# Substitutions in a nanobody against a Methylobacterium protein

The target is a protein of unassigned function from Methylobacterium, or possibly one domain of it.

Target sequence: MNEMIAQPSPSSDPARLALTESALAAADGLWRAEMLRNYGPDGVLSYAYAPEGQGGLGTLLRRTYEARRIAIALWRQERRRG

Starting nanobody, numbered sequentially rather than by an antibody scheme: EVQLVESGGGVVQPGGSLRLSCAASGFTFSNSIMYWYRQAAGIERELIAAIFSGGITGYVDSVKGRFTISRDNSENTMYLQMNSLRAEDTGLYYCARLEIRGDYSEETDSNKSWGQGTLVTVSS

All structures and binding outcomes here are computed predictions, not measurements.

## F52V and S105Y

In the binder's CDR2 loop, F52 rests against the target's A23, A67, I70 and A71, while S105 in CDR3 only grazes target R37. Following F52V and S105Y, the target is predicted to be bound far worse than by the starting design, which remains the running best.

The variant has no reliable modelled pose. Valine may be too short to cover the nonpolar patch under the phenylalanine ring, though the tyrosine could also be responsible.

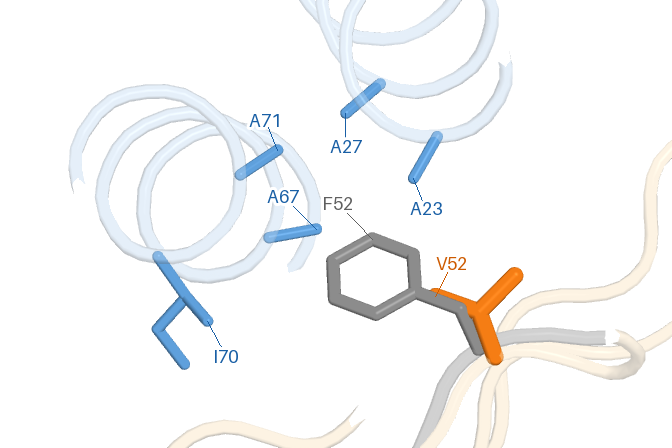
F52V on the earlier design's pose, with the old side chain gray, the new one orange and target A23, A67, I70 and A71 blue. Here and below, any dashes link polar atoms that lie close in one sampled model; the discussion ignores those that don't recur across predictions.

## N111L

The binder's N111, in CDR3, has no consistent contact with the target. After N111L, the binder is expected to hold on more tightly than the running best does, so the substitution is kept.

The leucine lies against target L60 and R63, and its backbone hydrogen-bonds to R63. A nonpolar side chain probably suits the surface formed by L60 and the hydrocarbon stem of the arginine.

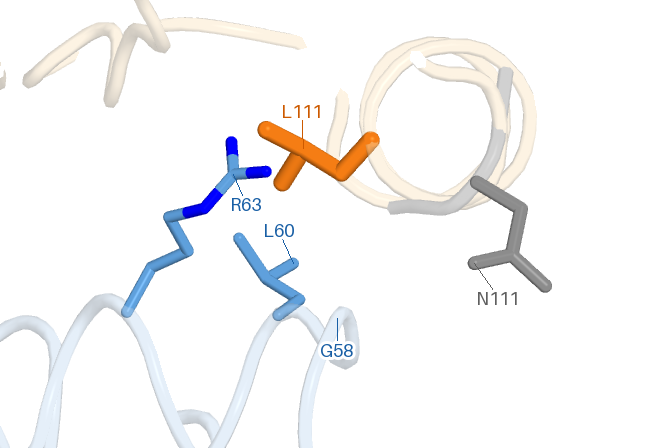
N111L near target G58, L60 and R63, with the old binder laid onto the new pose.

## F52K and I56T

Binder F52 covers the target patch around I70, and its CDR2 neighbor I56 touches target L19, T20 and L74. Together, F52K and I56T appear to impair predicted binding severely, and neither is kept.

No dependable pose emerges. Lysine would bring a charge to a nonpolar patch, and threonine offers less hydrocarbon than isoleucine, so either could account for the loss.

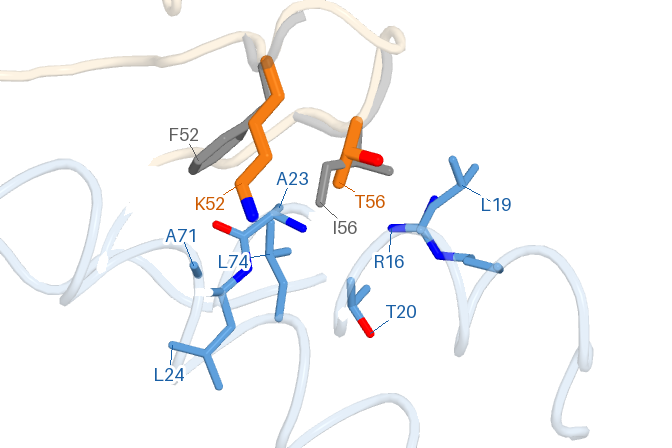
F52K and I56T on the earlier pose, near target L19, T20, A23, A71 and L74.

## I56Y and Y104F

Binder I56 sits against target L19, T20 and L74, while Y104 in CDR3 meets target L30 and L60. The I56Y and Y104F variant is predicted to bind far less avidly than the running best and is dropped.

Its placement on the target is uncertain. Tyrosine may be too bulky at position 56, but that effect cannot be separated from removing the hydroxyl at 104.

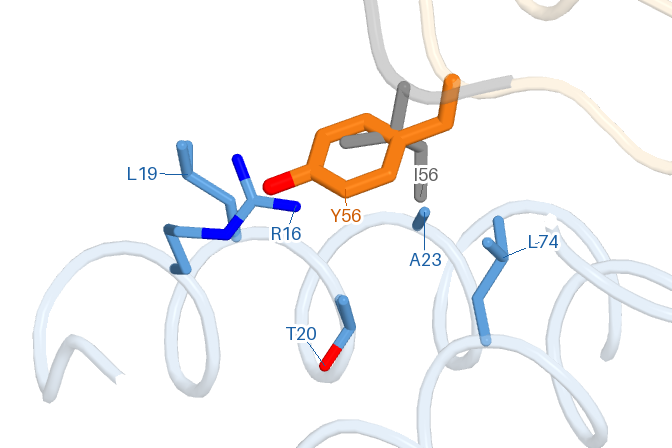
I56Y beside target L19, T20, A23 and L74.

## F52M and G58L

The binder's F52 ring lies on target A23, A67, I70 and A71, and G58, also in CDR2, just brushes target I70 and L74. By prediction, the F52M and G58L variant binds much worse, so the running best stands.

There is no trustworthy pose to inspect. Methionine is nonpolar but lacks the ring's flat, rigid shape, and leucine might crowd a spot where glycine allows a close approach.

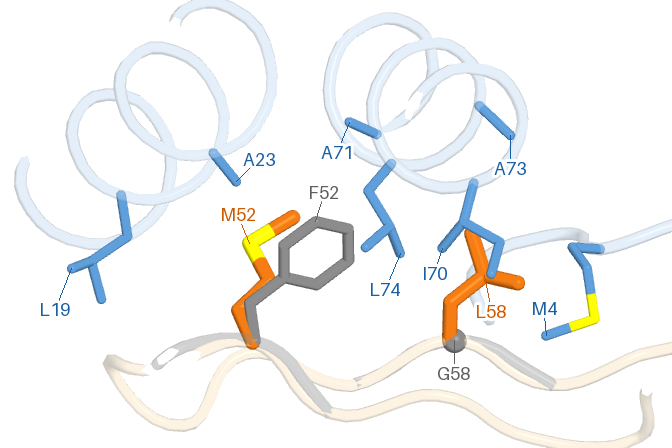
F52M and G58L on the earlier pose, near target A23, I70, A71 and L74.

## Y59W, L98N and I100Y

Binder Y59 in CDR2 makes no lasting contact. In CDR3, L98 nestles against target L30, R63 and T64, and I100 skims target L30. Following Y59W, L98N and I100Y, the target is expected to be bound worse than by the running best, and all three are discarded.

W59 still makes no steady contact, and Y100 reaches target A26, G29 and L30. N98 loses target T64, while the binder's Y35 loses its hydrogen bond to the R63 backbone. Some packing on target E66 and A67 goes too. A polar asparagine in leucine's place may unsettle the center of the interface.

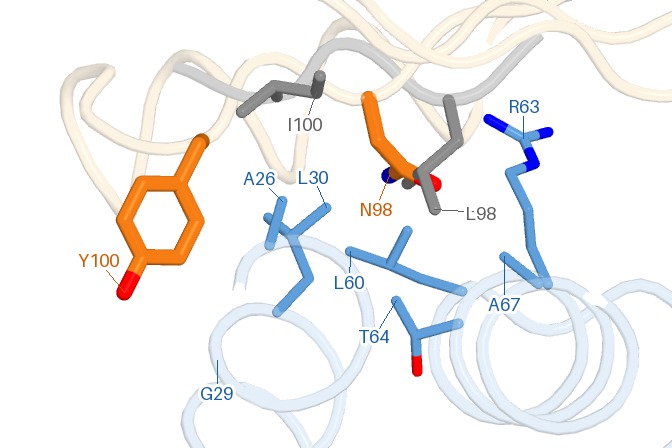
L98N and I100Y among target A26, G29, L30, R63 and T64.

## T57D, A96K and K112N

Binder T57 in CDR2 lightly touches target L74. In CDR3, A96 leans on target R63, and K112 grazes target G58. After T57D, A96K and K112N, the modelled binder holds on about as tightly as the running best does, and the set is not carried forward.

D57 keeps its glancing contact and N112 has no steady one. K96 puts a positive charge near target R63, which would normally be unfavorable. The contacts do not explain why there is no net cost.

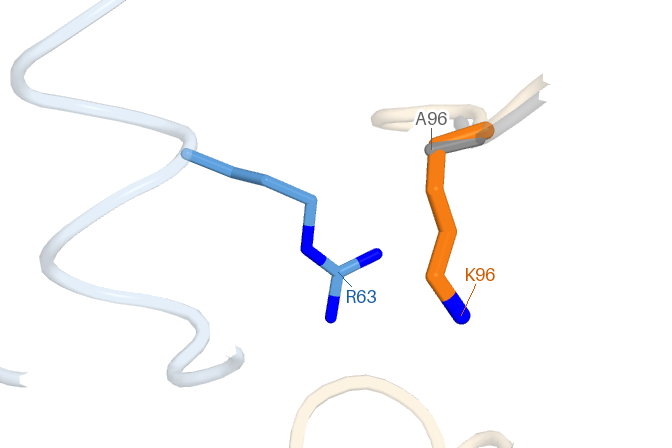
A96K next to target R63.

## I56L, S110F and L111S

Binder I56 touches target L19, T20 and L74. In CDR3, S110 has no regular partner, while L111 engages target L60 and R63. I56L, S110F and L111S together appear to improve predicted binding, and this variant becomes the running best.

L56 lets go of target L74, and S111 gives up the leucine's contacts. However, F110 spreads across target G58, T59, L60 and R63, and binder W114 now meets R63 too. The ring plausibly takes over the job of L111 on a wider surface, although no variant tests S110F alone.

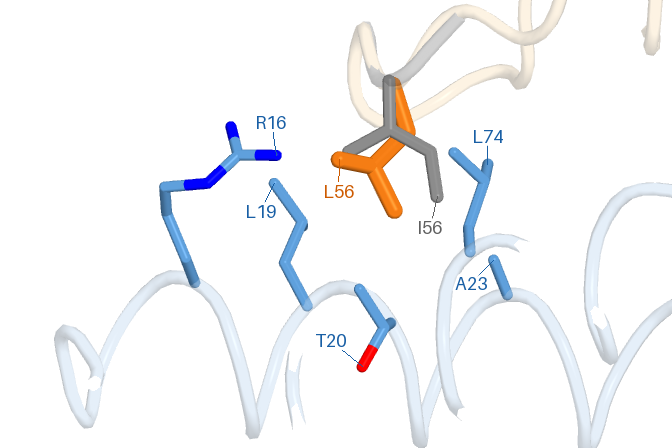
I56L beside target L19, T20 and L74.

## L56I, R97Q and I100A

Binder L56 rests on target L19 and T20. In CDR3, R97 makes a backbone hydrogen bond to target R63, and I100 contacts target A26. The L56I, R97Q and I100A variant is expected to bind less avidly than the running best and is set aside.

I56 touches target R16, T20 and L74, and Q97 preserves the backbone bond. A100 only skims target L30, and binder S113 loses a hydrogen bond to R63. That loss and the reduced packing at 100 are plausible causes.

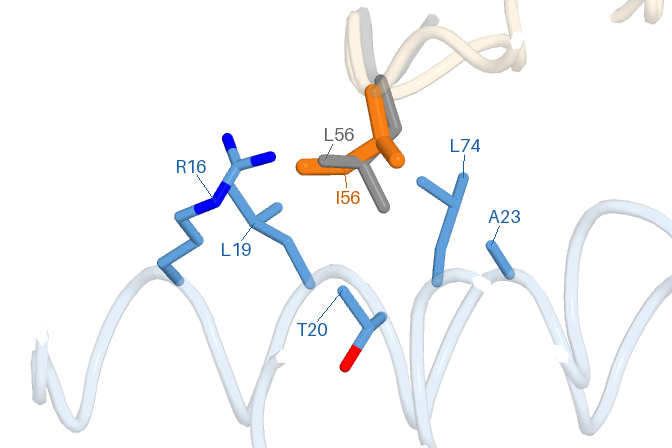
L56I with target R16, L19, T20 and L74.

## L56I, R101G and T108S

Binder L56 again starts on target L19 and T20, and neither R101 nor T108 in CDR3 steadily touches the target. The L56I, R101G and T108S variant binds worse, according to the prediction, leaving the running best unchanged.

I56 adds target L74, G101 brushes target L30, and binder Y104 gains target L60. These gains do not explain the decline. One possibility is that glycine makes CDR3 more flexible and so costlier to hold in place.

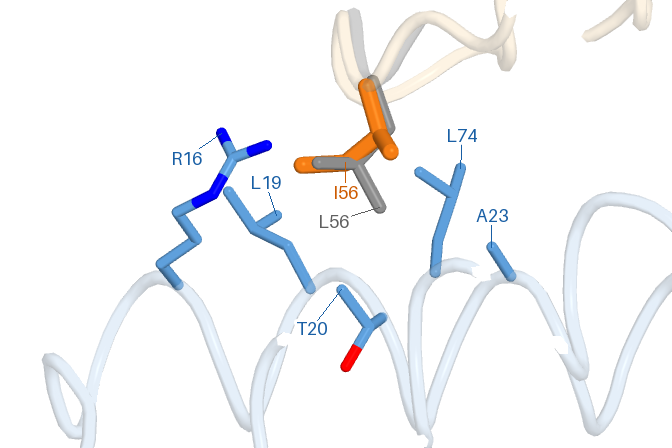
L56I near target L19, T20, A23 and L74.

## Y35W, S105W and E107V

Binder Y35 in CDR1 lies against target R63 and hydrogen-bonds to its backbone. In CDR3, S105 grazes target R37 and E107 touches target L60. Following Y35W, S105W and E107V, the target is predicted to be bound far worse than by the running best, so none is retained.

The variant cannot be placed with confidence. Either tryptophan might be too large for its site, and the effect of the valine is unknown.

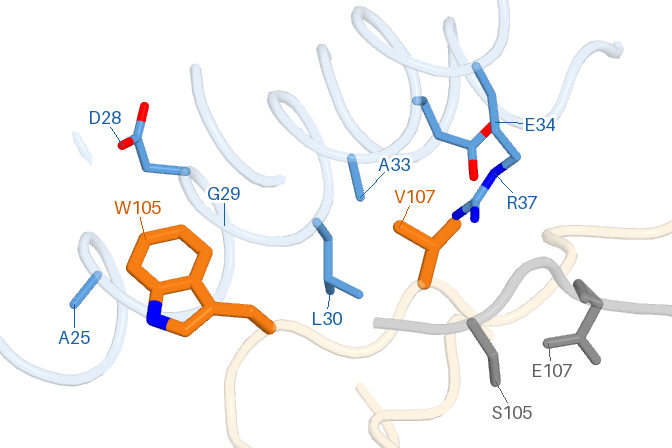
S105W and E107V on the earlier pose, near target L30, A33, E34 and R37.

## F52H

Binder F52, on target A23, A67, I70 and A71, now changes alone. After F52H, the binder is computed to hold on much more loosely than the running best does, and phenylalanine stays.

No convincing pose results. Histidine is aromatic, but smaller and more polar, and these target side chains offer its nitrogens no hydrogen-bond partner. A need for a large nonpolar ring would also fit the valine, lysine and methionine variants.

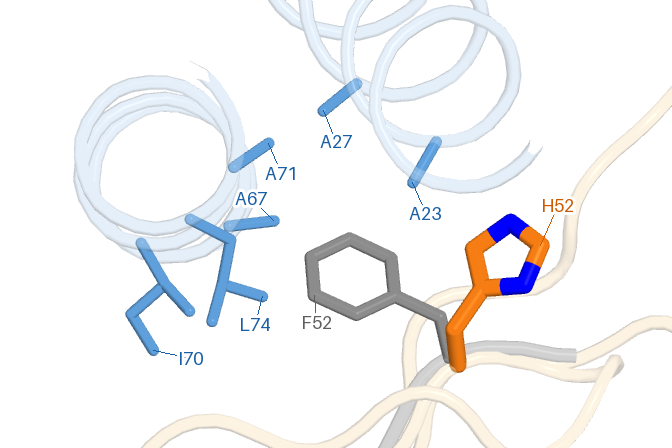
F52H on the earlier pose, facing target A23, A67, I70 and A71.

## L98V, Y104W and F110I

Binder L98 contacts target L30, R63 and T64. Y104 lies along target G29, L30 and A33, with a backbone hydrogen bond to R37, and F110 covers target G58, T59, L60 and R63. L98V, Y104W and F110I appear to impair modelled binding greatly and are not kept.

V98 loses target T64. W104 meets target L30, A33 and L60 and hydrogen-bonds to E34, I110 keeps the ring's partners, and binder I33 gains target A67. The contacts alone do not explain so large a drop, though the smaller side chains at 98 and 110 may fill their sites less well.

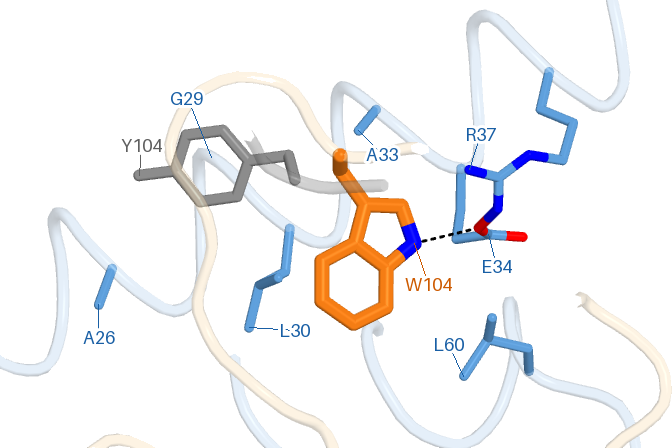
Y104W among target L30, A33, E34, R37 and L60.

## Y35L and L56I

Binder Y35 both touches target R63 and hydrogen-bonds to its backbone, while L56 sits on target L19 and T20. The Y35L and L56I variant is predicted to bind more avidly than the running best and takes its place.

L35 stays against R63 without the hydrogen bond, and I56 spans target R16, L19, T20 and L74. Binder I33 gains target A27, Y104 gains target L60, and F52 trades target A67 for L74. The smaller residue at 35 may let the surfaces settle together differently. L56I also occurs in two poorer variants, so its own contribution is unclear.

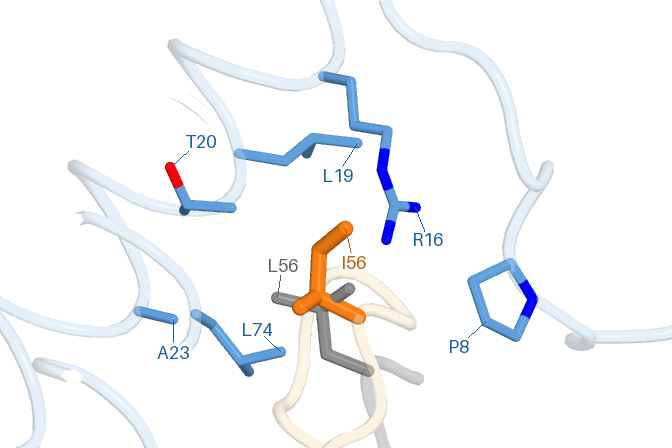
L56I surrounded by target R16, L19, T20 and L74.

## I33V

Binder I33 in CDR1 rests against target A27. The I33V variant binds the target worse, the prediction suggests, so isoleucine is retained.

Valine, just one carbon smaller, makes no steady contact. Because the target's alanine protrudes so little, the binder probably has to supply the reach.

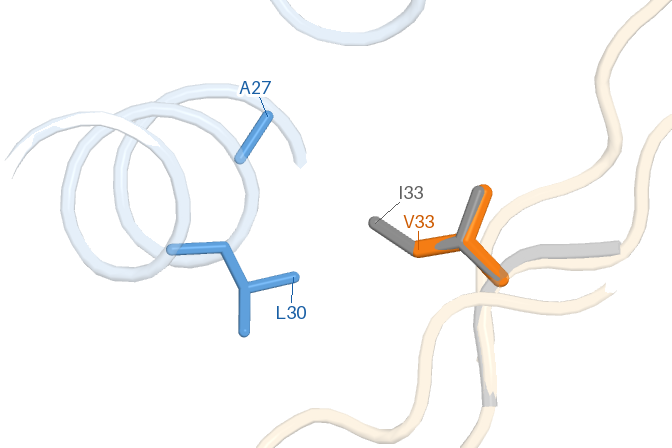
I33V opposite target A27 and L30.

## I51A and S113E

Binder I51 in CDR2 has no consistent target contact, while S113 in CDR3 hydrogen-bonds to target R63. Following I51A and S113E, the target is expected to be bound worse than by the running best, and the pair is dropped.

Glutamate could in principle pair with arginine, yet neither E113 nor A51 steadily touches the target. Binder A50 gains target I70, but I56 loses target L74 and F110 loses target G58 and T59. The missing hydrogen bond may matter, or alanine may weaken the internal support of CDR2.

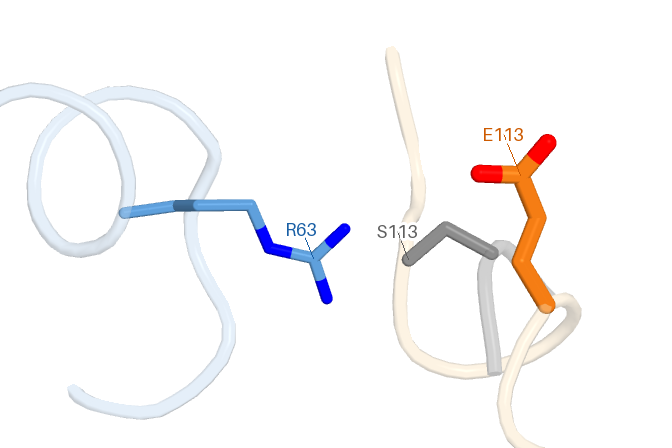
S113E near target R63.

## I33R and F110E

Binder I33 touches target A27, and F110 lies across target G58, T59, L60 and R63. After I33R and F110E, the binder is predicted to hold on far more loosely than the running best does, and neither is adopted.

The pose is too uncertain to read. Both substitutions put a charge where a nonpolar side chain meets the target, and the cost of stripping water from those charges may outweigh any attraction between E110 and target R63.

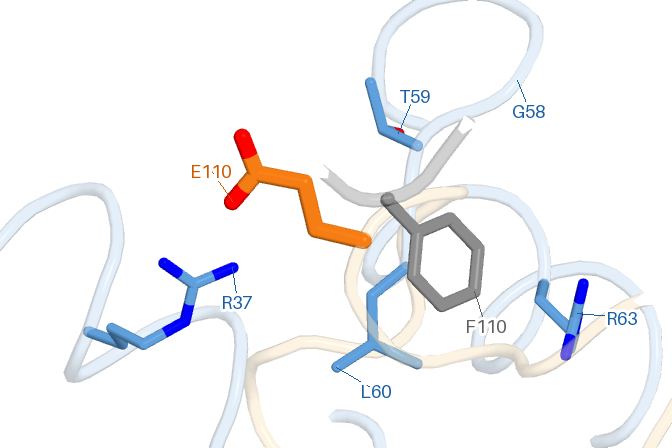
F110E on the earlier pose, near target G58, T59, L60 and R63.

## What this target wants from a binder

The best design overall is the Y35L and L56I variant, which is predicted to bind far better than the start. It differs from the start by Y35L, S110F and N111S, with position 56 back at isoleucine.

Final sequence: EVQLVESGGGVVQPGGSLRLSCAASGFTFSNSIMLWYRQAAGIERELIAAIFSGGITGYVDSVKGRFTISRDNSENTMYLQMNSLRAEDTGLYYCARLEIRGDYSEETDFSKSWGQGTLVTVSS

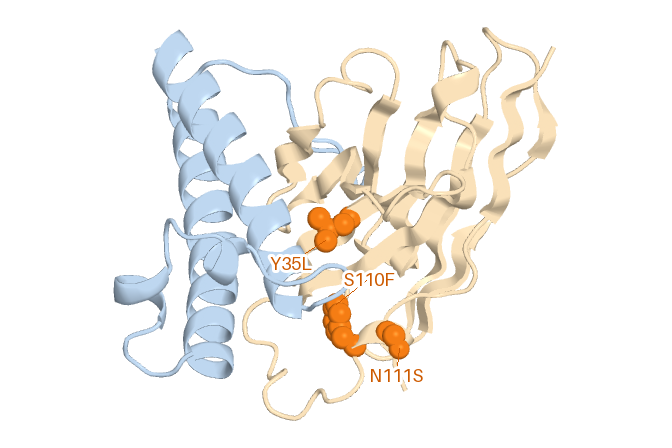
The whole final complex, with the target pale blue, the binder pale orange and side chains that differ from the start as orange spheres.

The predictions favor well-fitted nonpolar side chains against the target's helices. The clearest case is phenylalanine at binder position 52, over target A23, I70, A71 and L74. Isoleucine or leucine at 56 suits the patch around target L19 and T20, and isoleucine at 33 reaches target A27. Binder L98 and I100 extend the packing to target A26, L30 and T64, though neither is tested alone.

Around target R63, the favored design combines packing from binder L35, L98 and F110 with hydrogen bonds from S113 and the backbone of R97. The F110 ring also covers the target loop at G58 and T59 and joins binder Y104 on target L60. From the framework, Y37 hydrogen-bonds to target E66, L47 touches target E66 and I70, and E44 meets target L57.

The predictions argue against histidine at binder position 52 and valine at 33. With less certainty, because the substitutions come in groups, they also disfavor other replacements for F52, larger rings at 35 or 56, smaller or polar residues at 98, and charges at 33, 110 or 113, even where an opposite charge on the target is close by.